Tuning a minibinder against a Caulobacter DUF1476 protein

The binder covers a helical surface on a DUF1476 domain-containing protein from a Caulobacter species, where nonpolar side chains lie among charged ones. It is a 63-residue minibinder that meets this surface with two helices and a leading loop. All structures and binding outcomes here are computed, not measured.

Target: MTTFDDREHAFEAHFAFEEELEFKVRARRDRLVGLWAGGLMGLKDAELEAYVASLVHADLSTPGTEEVYQKVVADFGRHSVAIRPQEVRARIAELTVEARDHMGVDAGADQL

Starting binder: PLSFEDRGLTPYELLFVALQLIKVMARRVDKDDEEGRRTVKDMYDRVEEAFSRLLEIIRRAKQ

A model of the two together, with the target as the first chain:
């Protein structure tokens, strides 16, 4: 028995939990963005769900919000949605705050 | 605050999280541990395939 092994294991578990929570927030953000964007494109039911899932899937390749932003802008272009790219970025930021709330992470006040 | 139903993750959100966590584990595998690197890669590939299959299922549900 060693107390060092116990403490290191507890620290690693705690650290992994915090990373998992941030990954959950990112996944929920992508879902919320997909629902918003798909709604503006007139997608419904299974077609909307497929779009949302594809957006979450697309976010696997690159850290940050750029992949999601670029995909939404391109998709809006193909569906003639007249939302400016700056508004897409602003909306993603708003939905990130909402995603944090969904996962039990306060939106900025106590954690910055 | 969130309602109880908002805490659940969809299957595709769960798969995303799993893939991200496998990447974290990959960073911790010794570069000289060829078996460990192969194991983590196999795990990632299997979960990624499951995600792709889920997308196909969702698309077919429209029919």
């Amino acid at each position: 028995m060693t107390t060092f092994d116990d403490r290191e294991h507890a620290f690693e578990a705690h650290f992994a939990f915090e990373e998992e929570l941030e990954f959950k927030v990112r996944a929920r953000r992508d879902r919320l963005v997909g629902l918003w964007a798909g709604g503006l494109m007139g997608l419904k039911d299974a077609e909307l769900e497929a779009y949302v899932a594809s957006l979450v899937h697309a976010d696997l390749s690159t850290p940050g919000t750029e992949e999601v932003y670029q995909k939404v802008v391109a998709d809006f272009g193909r569906h003639s949605v007249a939302i400016r790219p700056q508004e897409v970025r602003a909306r993603i930021a708003e939905l990130t705050v909402e995603a944090r709330d969904h996962m039990g992470v306060d939106a900025g006040a106590d954690q910055l | 605050p969130l309602s109880f139903e908002d805490r659940g993750l969809t299957p595709y959100e769960l798969l995303f999280v799993a893939l991200q966590l496998i990447k974290v584990m990959a960073r911790r595998v010794d570069k000289d541990d060829e078996e460990g690197r192969r194991t983590v890669k196999d795990m990632y590939d299997r979960v990624e395939e499951a995600f792709s299959r889920l997308l196909e299922i969702i698309r077919r549900a429209k029919q």

Each candidate mutates the parent, the best binder so far.

What does F51V, in helix 2, do to binding? Result: it greatly impairs predicted binding. The binder's F51 rests against target V56, H57 and L60, and with valine no reliable complex emerges. The smaller side chain probably cannot fill that space.

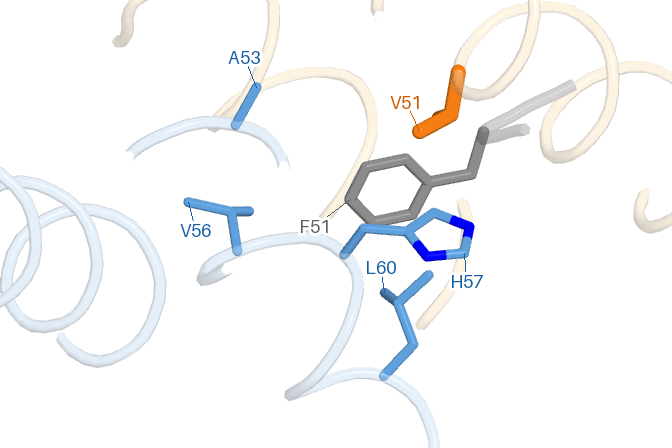
F51V near target A53, V56, H57 and L60, with the old side chain gray, the new one orange and target residues blue. In every panel, a dashed line is a polar contact in that particular model; the description keeps to bonds found in a majority of the models.

Is I57A, in helix 2, an upgrade over the parent? Result: yes, a predicted upgrade, and it becomes the parent. Neither side chain keeps hold of the target, so contacts do not explain the gain.

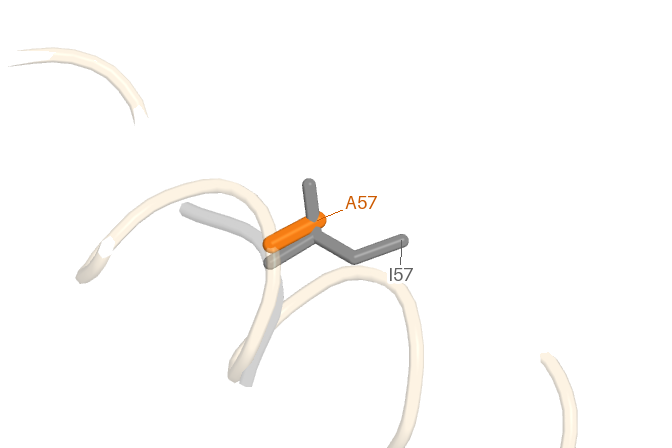
I57A, with no target residue close enough to show.

Which way do D6E and V24A shift affinity? Result: neither way, by prediction, so the parent stays. In the binder's loop, D6 makes a backbone hydrogen bond to target R28 and leans on H102, while glutamate only grazes R28 and R31. In helix 1, alanine nearly gives up valine's contact with target E19 and F23. Both losses seem affordable.

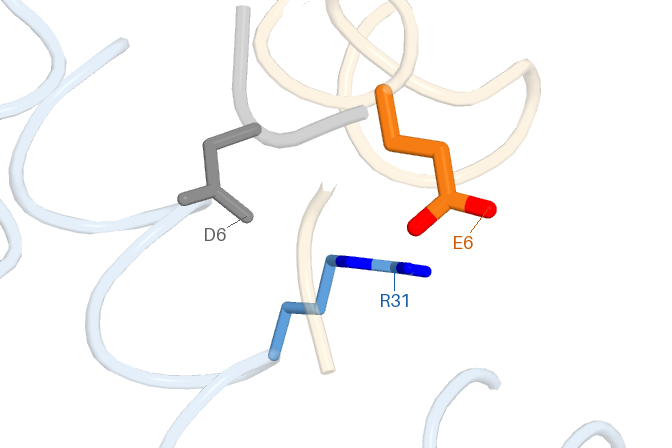
D6E beside target R31.

Do D32G and K62A damage the interface? Result: no, predicted binding benefits, and both carry forward. Loop position 32 stays clear of the target. At the end of helix 2, lysine only brushes target A46, whereas alanine settles against A46 and E47. A short side chain may fit more closely, though either mutation could be responsible.

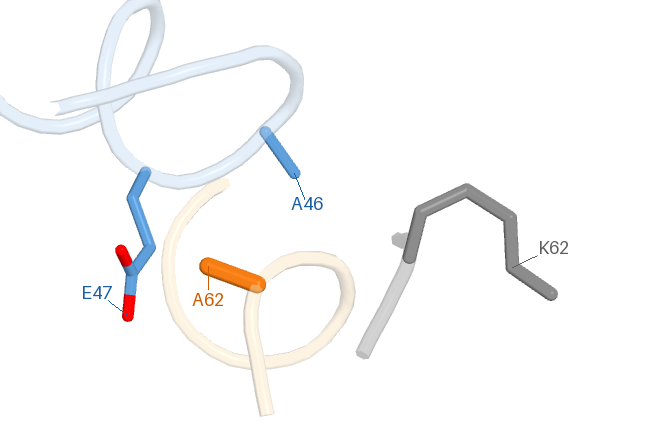
K62A beside target A46 and E47.

Could R7M, in the leading loop, strengthen binding? Result: no, predicted binding falls sharply. The binder's R7 forms a salt bridge with target D106, which neutral methionine cannot do, and the candidate finds no dependable binding mode. The lost charge may be the cause.

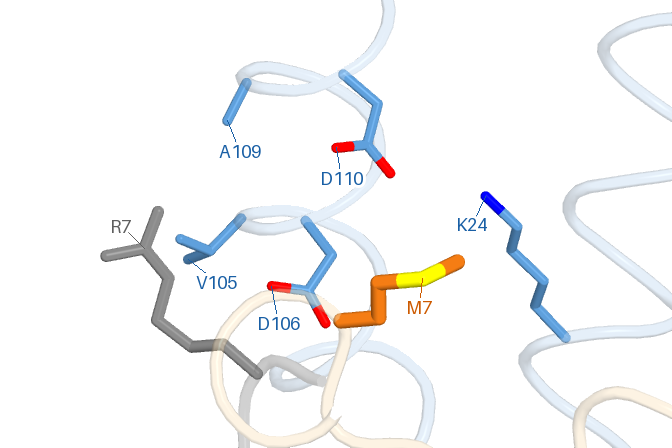
R7M laid onto the parent's pose, near target K24, V105 and D106.

What do R7K and L21I do to binding? Result: they leave predicted binding about level, and neither is kept. In helix 1, isoleucine covers target E20 and F23 as leucine does. Lysine loses the bridge to target D106, and binder L2 leaves target H102. Positive charge at position 7 may therefore matter more than that particular bridge.

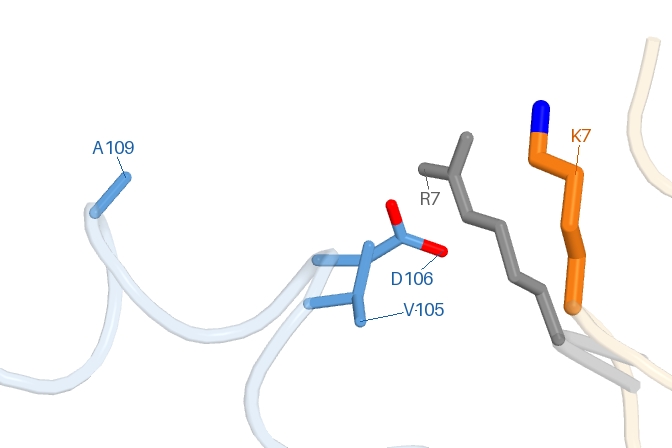
R7K near target V105, D106 and A109.

Are F16W and R27Q, both in helix 1, an upgrade? Result: no, a predicted sideways move, so the parent stands. The binder's F16 sits among target R26, A27, V56, D59 and L60. Tryptophan trades L60 for F23 and S61 and hydrogen bonds to the backbone of V56 and D59. Glutamine gives up the salt bridge to target E19. Binder Q20 gains a hydrogen bond to target S61, while binder L2, D6 and L19 lose contacts. Gains and losses may cancel.

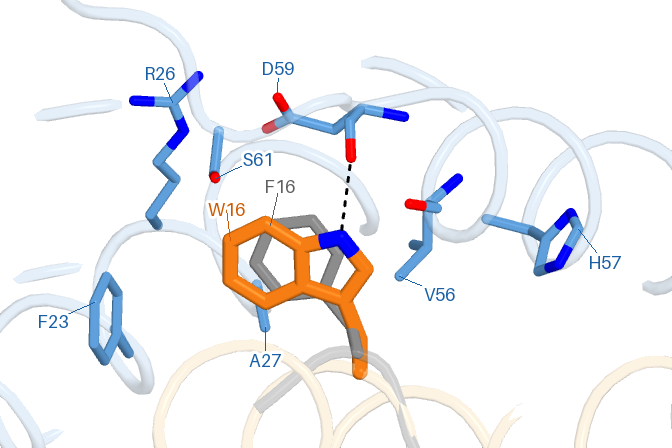
F16W among target F23, R26, A27, V56, D59 and S61.

Where do F16L and L55V send affinity? Result: steeply downward, by prediction. Leucine keeps target A27, V56 and L60 but no longer reaches R26 or D59, and binder L2 and D6 lose their holds. In helix 2, valine still meets target A53 and H57. The missing ring at position 16 is the likelier culprit, though the pair is not separated.

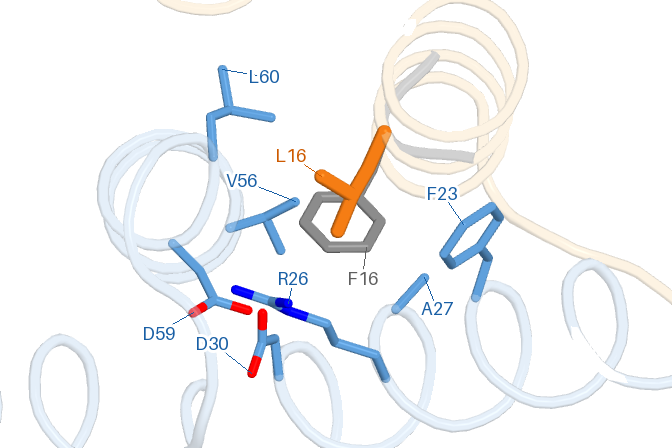
F16L among target R26, A27, V56, D59 and L60.

Do F51L and S52G damage the interface? Result: yes, predicted binding suffers. Leucine keeps target L60 but loses phenylalanine's contact with H57. Position 52 has no lasting contact either way, although glycine may loosen helix 2. Binder Y12 moves its hydrogen bond from target R31 to H57, binder I58 picks up A53, and two loop contacts disappear. Position 51 again seems to prefer a ring.

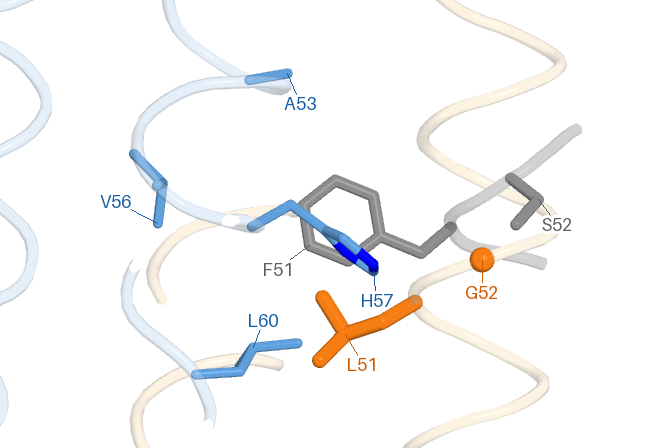
F51L and S52G near target A53, V56, H57 and L60.

Could L2F and K23N strengthen binding? Result: no, predicted binding stays level, and both are dropped. The loop loses leucine's contact with target D101 and H102, and helix 1 loses lysine's hydrogen bond to the backbone of target L60. Neither interaction appears essential.

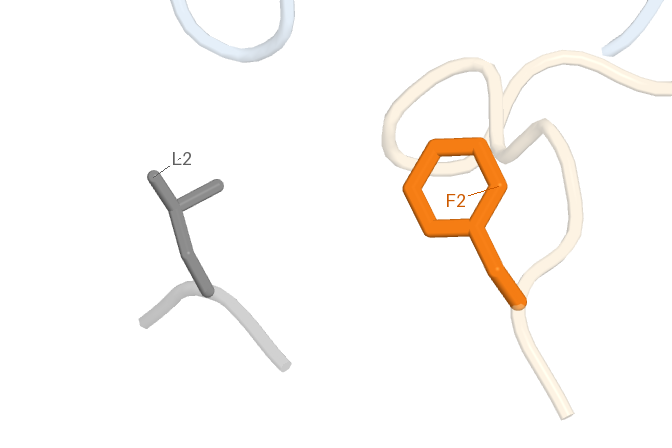
L2F, with no target residue close enough to show.

What do Q20M and S52Q do to binding? Result: they enhance predicted binding and make the new parent. In helix 1, glutamine touches only target F23, while methionine spans F23 and L60, a nonpolar pair that suits its flexible, greasy chain. In helix 2, Q52 adds a hydrogen bond to target H57 that serine lacks. Binder E48 also presses against H57, while L2 leaves target H102. Either mutation, or both, could supply the gain.

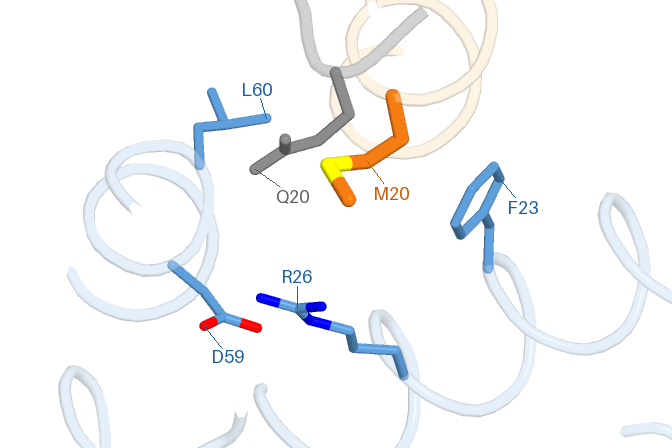
Q20M near target F23, R26, D59 and L60.

Are R7Q and M20F an upgrade? Result: no, a large predicted downgrade. R7 has no lasting target contact in this parent, and glutamine touches target K24. Phenylalanine meets target F23 and L60 just as methionine does. Contacts do not explain the drop, but the lost charge or the stiffer ring might.

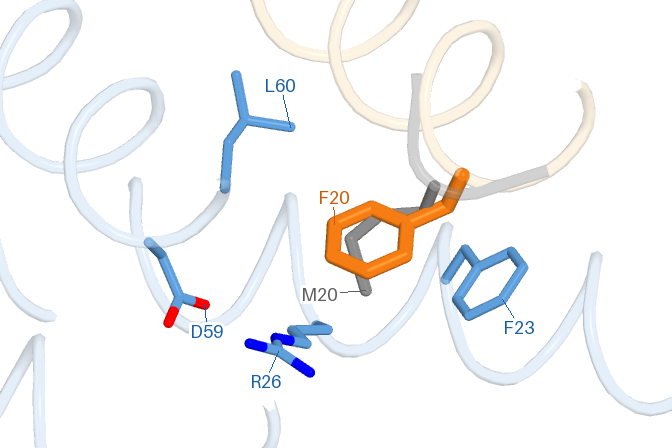
M20F near target F23, R26, D59 and L60.

Which way do the loop mutations E5P and V29I move affinity? Result: neither way, by prediction, so the parent stays. Proline loses glutamate's glancing touch on target R31, and position 29 remains out of contact.

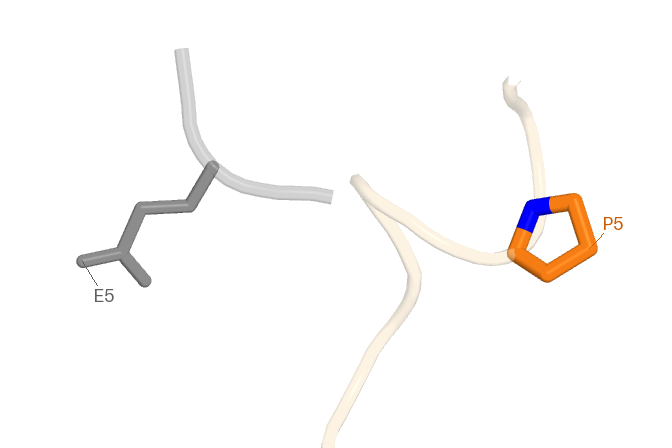
E5P, with no target residue close enough to show.

Does E49R, in the binder's helix 2, damage the interface? Result: no, predicted binding holds, but the mutation is not adopted. Neither side chain engages the target, which probably explains why reversing the charge matters so little.

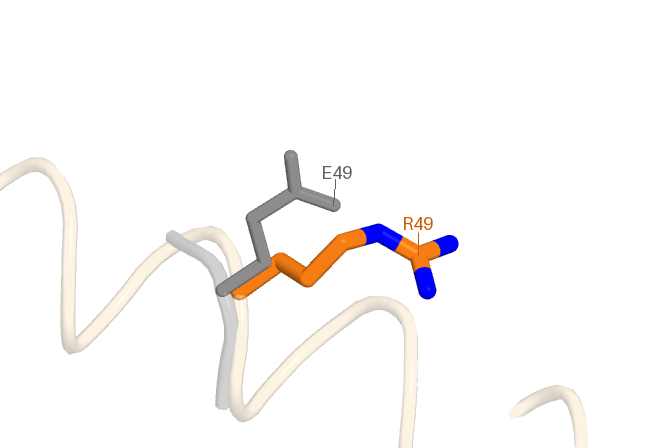
E49R, with no target residue close enough to show.

Could E5D and F51Y strengthen binding? Result: no, predicted binding stays level, and the parent remains. Aspartate loses a faint contact with target R31. Tyrosine keeps target H57, trades L60 for A53, and hydrogen bonds to the backbone of A53 and H57. Binder L55 shifts from those two residues to target A50. Keeping a ring seems sufficient, with no net reward for the hydroxyl.

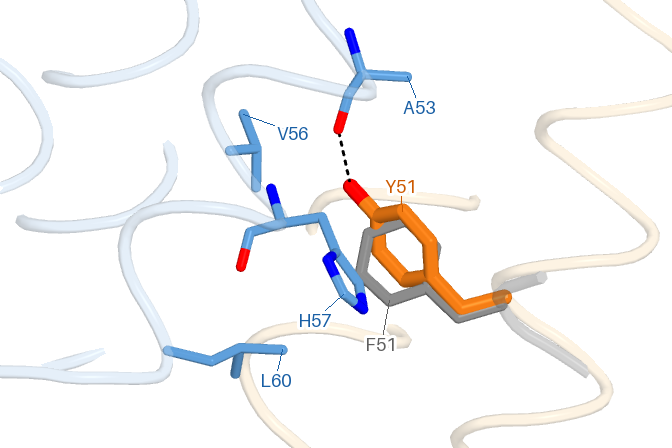
F51Y near target A53, V56, H57 and L60.

What do D6Y and M20W do to binding? Result: they greatly impair predicted binding. Tyrosine loses the loop's backbone hydrogen bond to target R28, though other candidates shed it harmlessly. Tryptophan keeps target F23 and L60 and adds R26. Crowding at position 20 is plausible, but both rings tried there arrive with a second mutation.

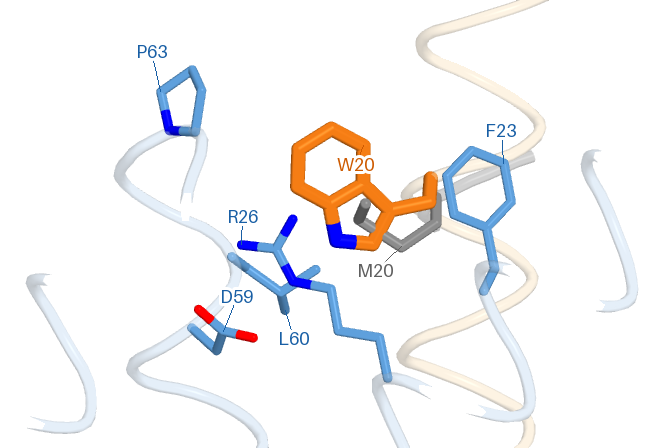
M20W near target F23, R26, D59, L60 and P63.

The best design overall carries Q20M, D32G, S52Q, I57A and K62A, and is predicted to bind far better than the start.

Final binder: PLSFEDRGLTPYELLFVALMLIKVMARRVDKGDEEGRRTVKDMYDRVEEAFQRLLEAIRRAAQ

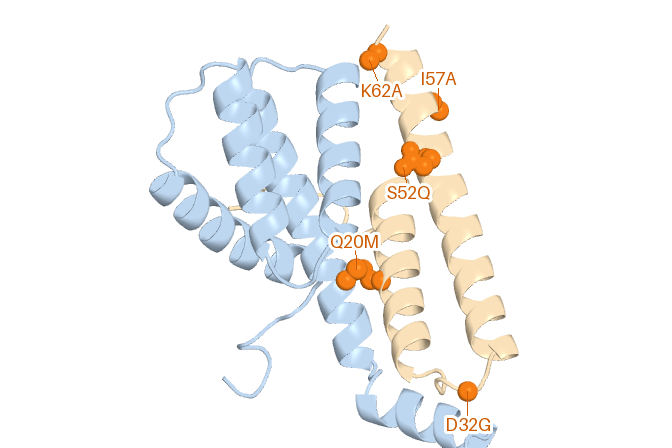
The final complex, with the target pale blue, the binder pale orange and mutated side chains as orange spheres.

The predictions favor a binder that covers target F23, V56, H57 and L60 with well-fitted side chains. That means an aromatic ring at binder positions 16 and 51, and flexible methionine at 20 together with glutamine at 52 to hydrogen bond with target H57. Binder Y12 and E13, never varied here, add a hydrogen bond to target R31 and a salt bridge to R28. Positive charge at binder position 7 looks worth keeping, and small residues at 32, 57 and 62 accompany predicted gains. The things to avoid are smaller aliphatic side chains at 16 or 51, neutral ones at 7 and, less certainly, bulky rings at 20.